# Side-chain swaps in a minibinder against a DsrE family protein

The target is a DsrE family protein from Pseudomonadota. Its binding site combines a nonpolar C-terminal strand, the helical faces on either side, and loops that carry several charged residues.

Target sequence: MQLGIVVVDDRCAPHAIGLLKAAQARDWTSRCFLTDRGVFLLKDPEFRGLLDEGKTHFSICELSIERYADDGVSVHELEDKIVVGGQYQNAELVHNSDQVLVF

The binder has 94 residues and meets this site with two helices, a strand and a loop.

Starting binder sequence: MSIEEILDRALEAGRRVKEEEKNVIFVFVWILPNGSVIVQYLDKNGNVEVFYEGKRIASIKISLNESEEKINQKFFEIGKRYMEKVEEYLAALQ

All structures and binding outcomes here are computed predictions, untested by experiment. Each mutant is made from the best design so far, called the parent, and compared with it. Swaps are always in the binder, and target residues are marked as such.

(1) Ile3→Ala + Leu7→Ile + Arg15→Val is computed to be unfavorable. In the first helix, Ile3 lies against target His15, Gly18 and Leu19, whereas alanine only grazes the histidine. Ile7 keeps the contact with target Leu19, position 15 stays peripheral, and binder Leu11 loses its backbone hydrogen bond to target Gln99. Reduced nonpolar coverage is a plausible cause, although no swap is isolated.

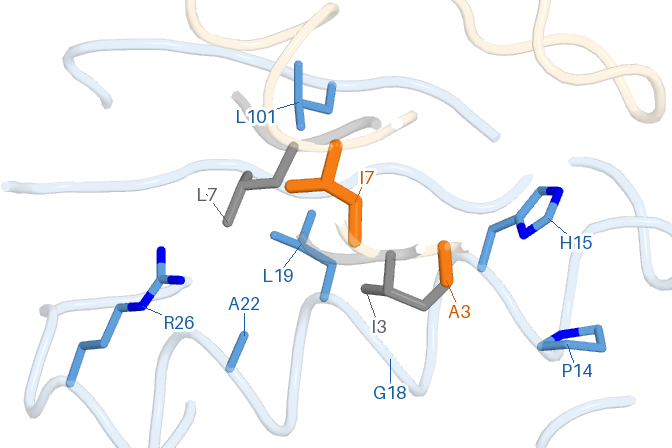
Leu7→Ile and Ile3→Ala are shown near target His15, Gly18 and Leu19, with old side chains gray, new ones orange and target residues blue. Here and below, any dashes link polar atoms that lie close in one sampled model; some don't hold up in repeat predictions, and the text doesn't count them.

(2) Ile3→Leu leaves computed binding about level. Leucine still covers target His15 and Gly18 but gives up target Leu19, suggesting that this particular contact is dispensable. The starting design remains the parent.

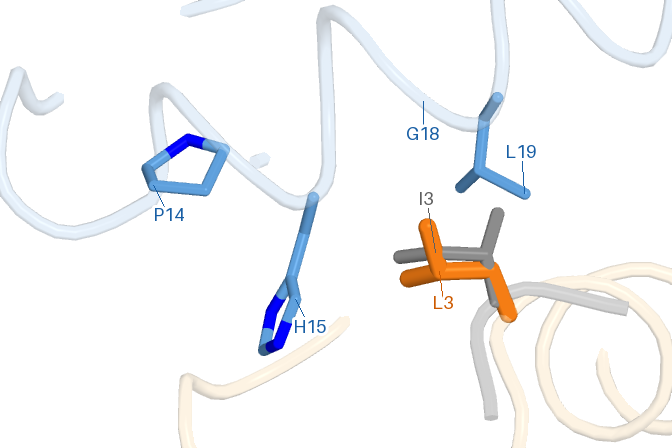
Ile3→Leu is shown with target Pro14, His15, Gly18 and Leu19.

(3) With Glu4→Arg + Ala10→Gln + Leu32→Ile, computed binding goes down sharply. The charge reversal removes a salt bridge to target Arg26. Gln10 scarcely reaches target Leu101, against which alanine sat snugly, and Ile32 loses faint contacts with target Cys12 and His15. Binder Ile3 and Ile31 also let go of target Leu19 and Leu101, respectively, so the penalty may reflect a broadly disturbed fit.

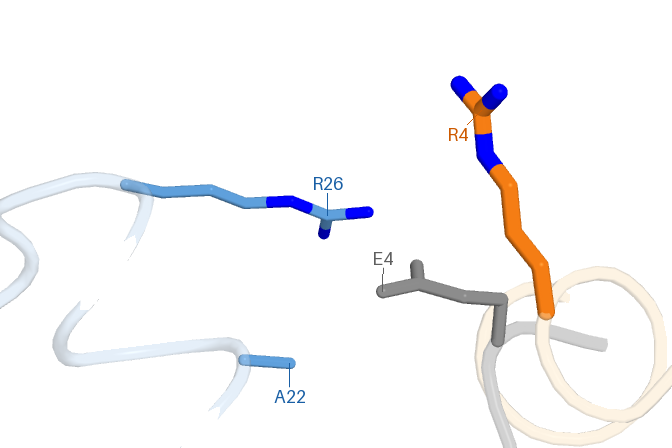
Glu4→Arg is shown beside target Ala22 and Arg26.

(4) Ile3→Val is computed to be neutral. Valine retains target Gly18 and Leu19 while losing target His15. Together with the leucine result, this suggests that partial coverage of the patch is enough.

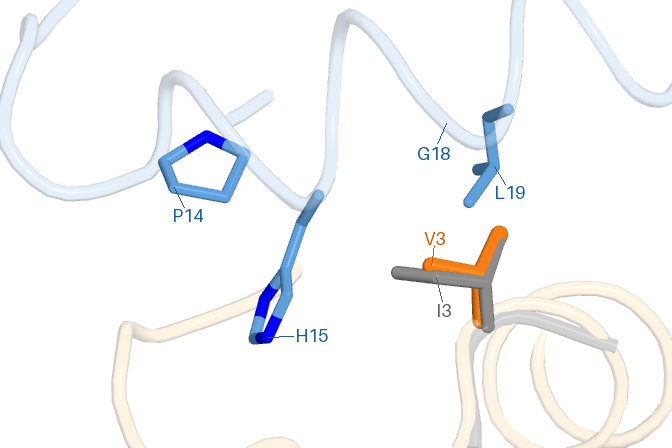
Ile3→Val is shown with target Pro14, His15, Gly18 and Leu19.

(5) Lys18→Val makes computed binding go down. The lysine reaches from the first helix to hydrogen-bond with the backbone of target Asp98, while valine, short and without a side-chain donor, makes no lasting contact. As the only swap, it points to a useful polar link at this position.

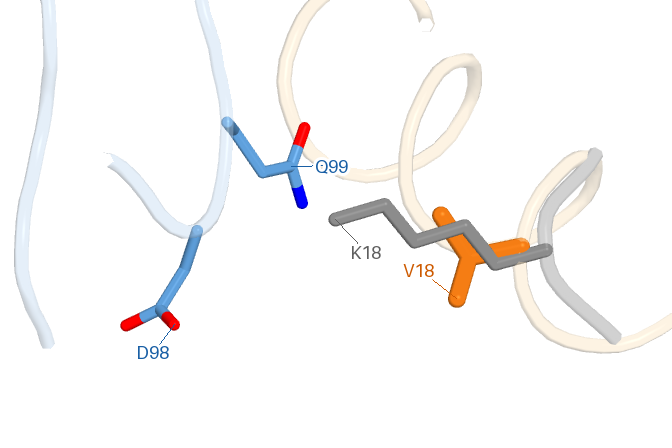
Lys18→Val is shown near target Asp98 and Gln99.

(6) The mutant Leu7→Tyr + Phe28→Gln is computed to be unfavorable. Tyrosine adds target Gly18 and Ala22 to the existing contact with target Leu19, but binder Ile3 loses much of its packing and Glu4 loses its salt bridge. On the binder strand, Gln28 keeps target Val100 and Val102 but not Val94. Either crowding by the new ring or a polar amide among valines could be responsible.

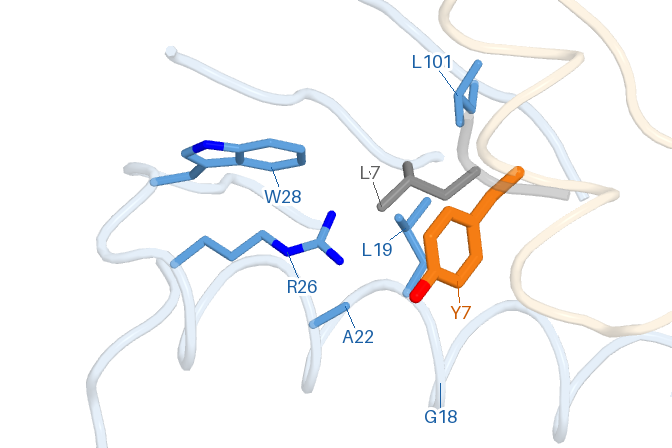
Leu7→Tyr is shown among target Gly18, Leu19, Ala22 and Arg26.

(7) For Ile6→Ser + Pro33→Trp, computed binding goes down. Serine abandons the packing on target His15, and loop position 33 shifts from target Cys12 to Arg11. The salt bridge between binder Asp8 and target Arg26 also disappears, along with contacts to target Leu19 and Leu101. A looser first helix may explain the result, but neither swap can be blamed alone.

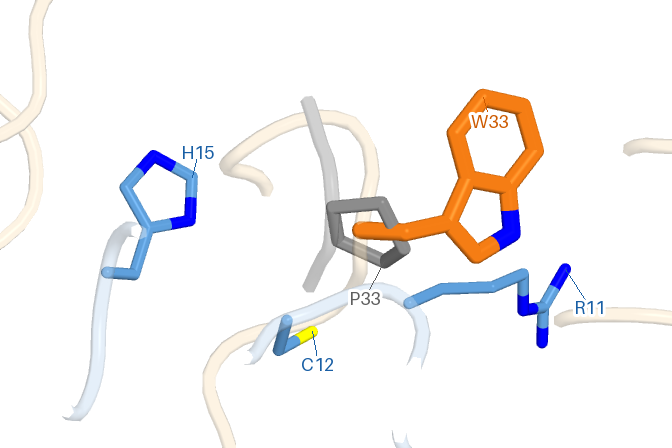
Pro33→Trp is shown with target Arg11, Cys12 and His15.

(8) Lys18→Leu + Leu32→Val + Met83→Ala is computed to be unfavorable. Leu18 only brushes target Asp98 and cannot replace the hydrogen bond. Positions 32 and 83 have little or no target contact before or after, so loss of the lysine is the likeliest cause, in agreement with mutant 5.

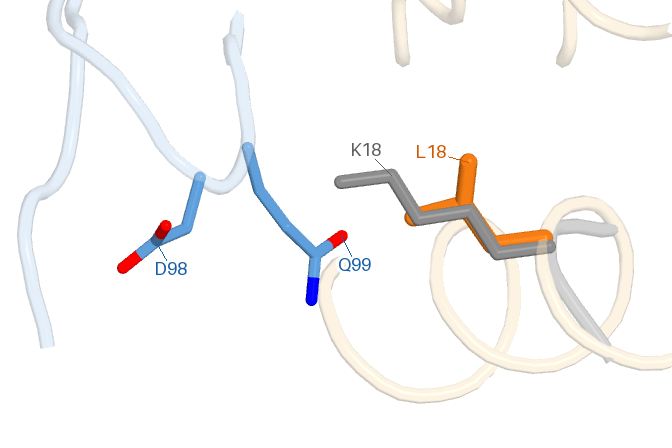
Lys18→Leu is shown near target Asp98 and Gln99.

(9) With Trp30→Val + Leu32→Met + Glu69→Ser, computed binding hardly changes. The much smaller Val30 still rests on target Val102, and positions 32 and 69 remain marginal. A large ring at position 30 appears unnecessary in this combination.

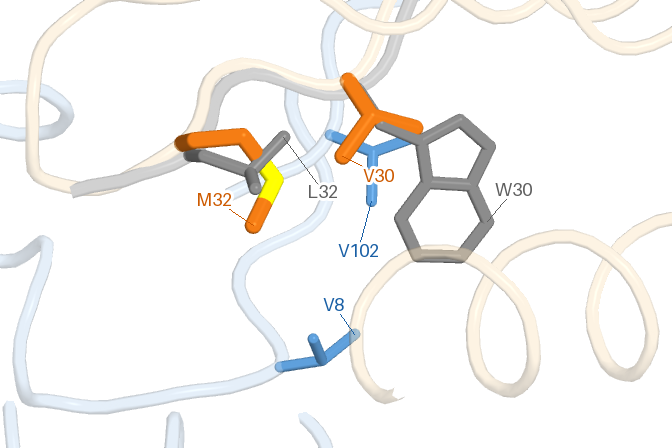
Trp30→Val and Leu32→Met are shown with target Val8 and Val102.

(10) Ile3→Tyr + Pro33→Asn + Lys70→His is computed to make little difference. Tyr3 covers target Pro14, His15 and Gly18 and hydrogen-bonds to the proline's backbone. Asn33 trades target Cys12 for Arg11 and forms a backbone hydrogen bond to target His15, while His70 stays off the interface. Lost packing by binder Ile6 and Ala10 may offset these additions.

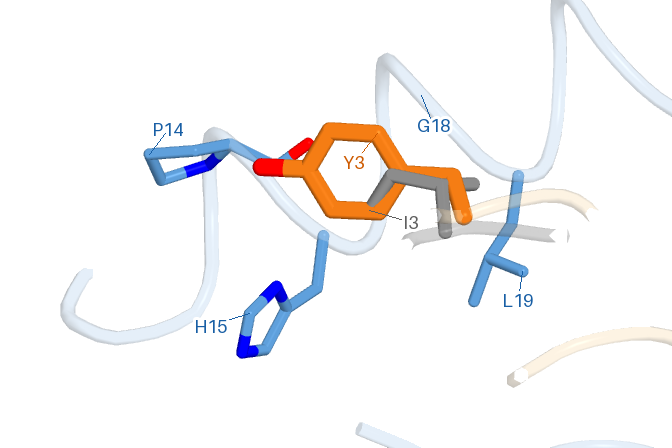
Ile3→Tyr is shown with target Pro14, His15, Gly18 and Leu19.

(11) After Glu4→Asp + Phe26→Ser + Glu69→Pro, computed binding holds steady. Aspartate preserves the salt bridge to target Arg26. Ser26 largely relinquishes target Val94, whereas Pro69 settles against target Gln87 and Ala91. Either the ring at position 26 contributes little or the new packing compensates.

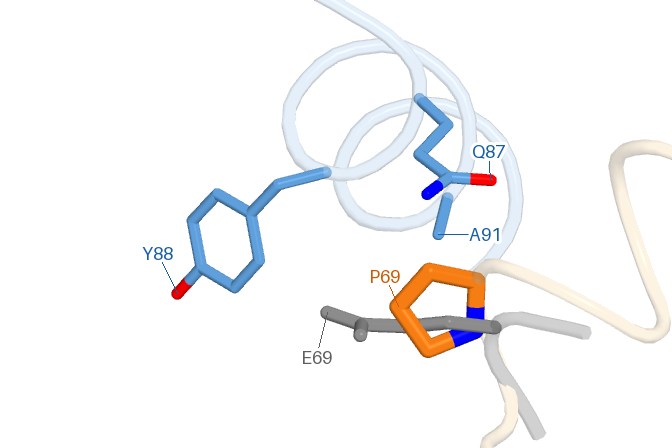
Glu69→Pro is shown beside target Gln87, Tyr88 and Ala91.

(12) Leu11→Phe + Phe26→Ala + Glu68→Asp is computed to be unfavorable. Phe11 keeps leucine's packing partners and adds target Met1, Leu3 and Leu19, but the backbone hydrogen bond to target Gln99 and both salt bridges to target Arg26 are lost. Ala26 barely reaches target Val94, and position 68 stays peripheral. Since mutant 11 tolerates a small residue at 26, the bulkier Phe11 is the likelier cause, perhaps by displacing the first helix.

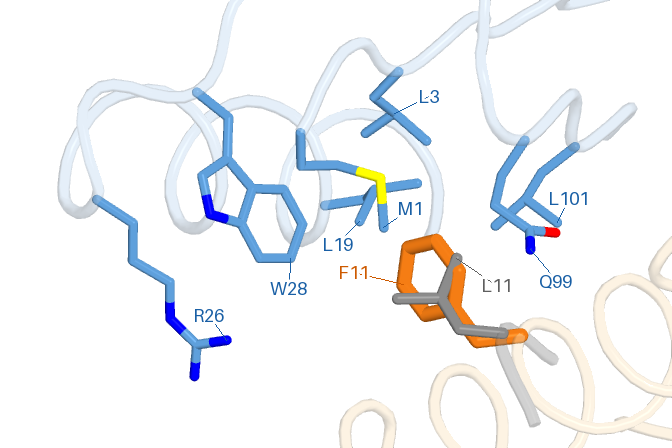
Leu11→Phe is shown among target Met1, Leu3, Leu19, Trp28, Gln99 and Leu101.

(13) With Val27→Leu + Glu87→Phe, computed binding goes up, and this mutant becomes the parent. Position 27 only skims target Val100 in either form. In the second helix, Phe87 replaces a salt bridge to target Arg11 with packing on the same residue, while binder Leu7 gains target Trp28 and binder Phe76 gains target Thr35. Aromatic rings can lie well against arginine, which may explain the gain, though the swaps are not tested separately.

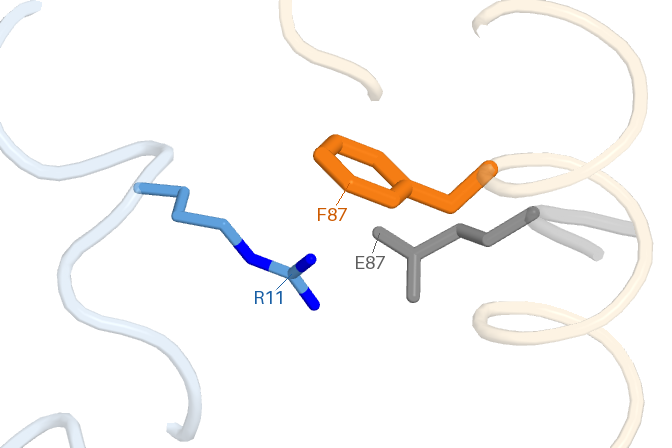
Glu87→Phe is shown beside target Arg11.

(14) Asn72→Phe is computed to be favorable and is carried forward. In the parent, this second-helix asparagine makes only glancing contact with target Asn90 and Ala91. Phenylalanine packs against target Asn90 and Val94, and binder Lys80 gains contact with target Val8. The improvement belongs to this single swap, probably because the ring buries more nonpolar surface on the target helix.

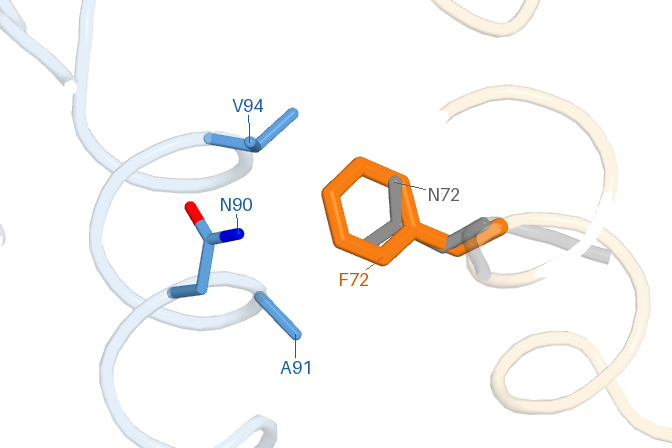
Asn72→Phe is shown with target Asn90, Ala91 and Val94.

(15) For Leu7→Met + Leu32→Phe + Pro33→Trp, computed binding goes up, and all three swaps enter the parent. Flexible, unbranched Met7 keeps target Leu19 and Trp28 and extends to target Ala22 and Arg26. Phe32 remains marginal, and Trp33 preserves the parent's packing on target Cys12 and backbone hydrogen bond to target His15. Binder Trp30 and Met83 gain target Val8, although Glu4 loses its salt bridge and Ile6 and Ala10 lose packing. Methionine's reach is a plausible but unproven cause. Trp33 also occurs in the unfavorable mutant 7, so it does not ensure a gain.

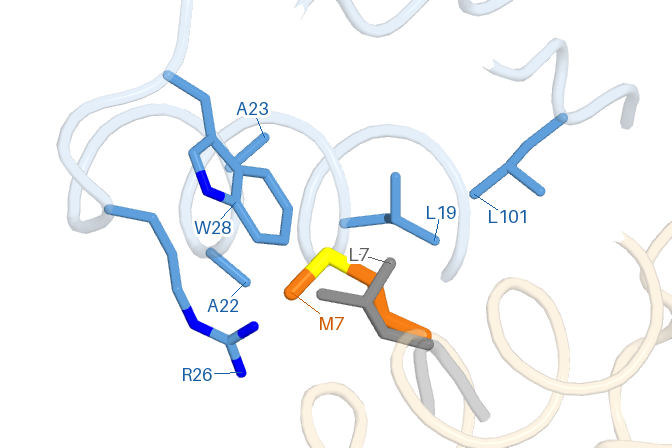
Leu7→Met is shown among target Leu19, Ala22, Arg26 and Trp28.

(16) Ala10→Ser leaves computed binding essentially unchanged, and the parent is retained. Serine sits more closely against target Leu101, and the salt bridge from binder Glu4 to target Arg26 returns. These restored contacts apparently add little.

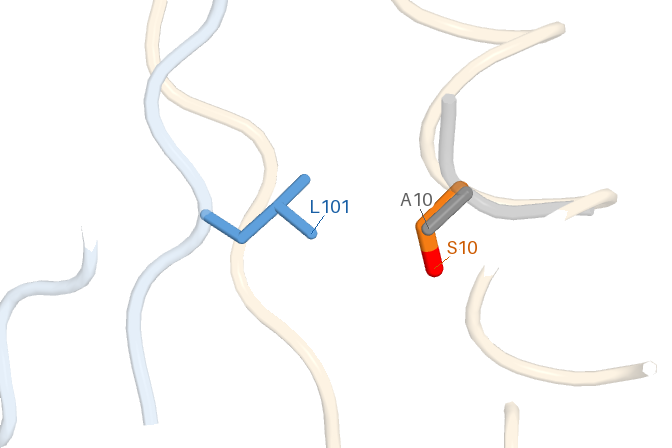
Ala10→Ser is shown beside target Leu101.

(17) Phe28→Ile + Lys80→Tyr is computed to be unfavorable. Like glutamine earlier, Ile28 holds target Val100 and Val102 but misses Val94. Tyr80 replaces the salt bridge to target Asp36 with packing and hydrogen bonds involving target Val8 and Asp36, while binder Trp30, Phe76 and Met83 each lose a contact nearby. The missing ring, the missing charge or crowding by tyrosine could each contribute.

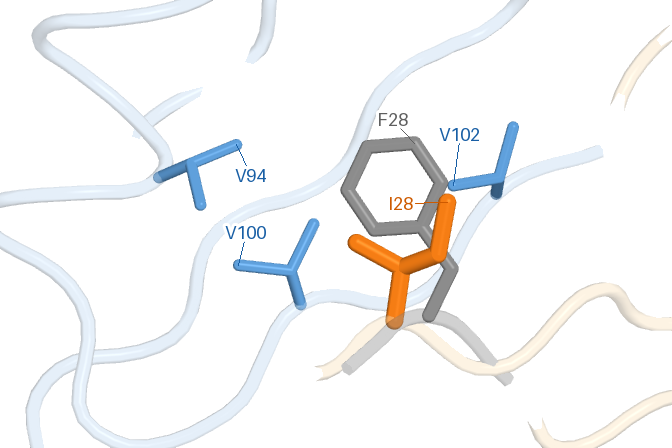
Phe28→Ile is shown with target Val94, Val100 and Val102.

The best design is mutant 15, whose predicted binding is far better than that of the start and whose interface is modelled with confidence. It carries Leu7→Met + Val27→Leu + Leu32→Phe + Pro33→Trp + Asn72→Phe + Glu87→Phe.

Final binder sequence: MSIEEIMDRALEAGRRVKEEEKNVIFLFVWIFWNGSVIVQYLDKNGNVEVFYEGKRIASIKISLNESEEKIFQKFFEIGKRYMEKVFEYLAALQ

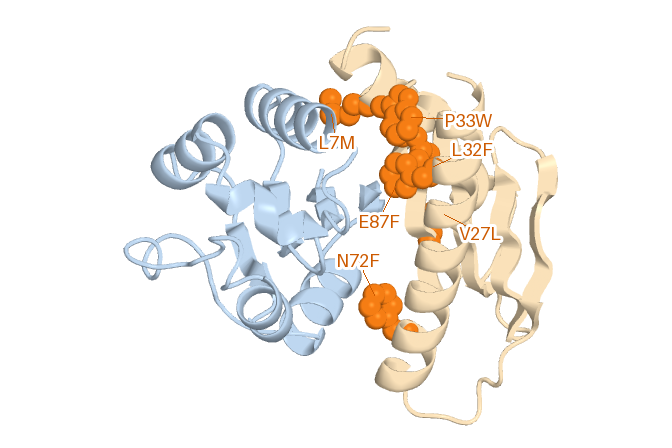
The final complex is shown with the target pale blue, the binder pale orange and side chains that differ from the start as orange spheres.

The predictions favor a binder that pairs with the target's C-terminal strand and covers the surfaces on both sides. Binder Val29 and Ile31 supply backbone hydrogen bonds to target Val100 and Val102, while an aromatic residue at 28 spans those valines and target Val94. In the second helix, phenylalanine is favored at 72, against target Asn90 and Val94, and with less direct evidence at 87, against target Arg11. The first helix fares best with aliphatic residues, methionine at 7 and leucine at 11, around target Leu19 and Trp28, while position 3 accepts several hydrophobic side chains.

Among polar contacts, the predictions most clearly favor Lys18 reaching the backbone of target Asp98. The best design also keeps Asp8 paired with target Arg26 and Lys80 with target Asp36, whereas the Glu4 salt bridge appears expendable. Aliphatic replacements for Lys18 are disfavored. On the weaker evidence of combined swaps, so are rings at 7 or 11, loss of the ring at 28, and especially a positive charge at 4 together with a larger residue at 10.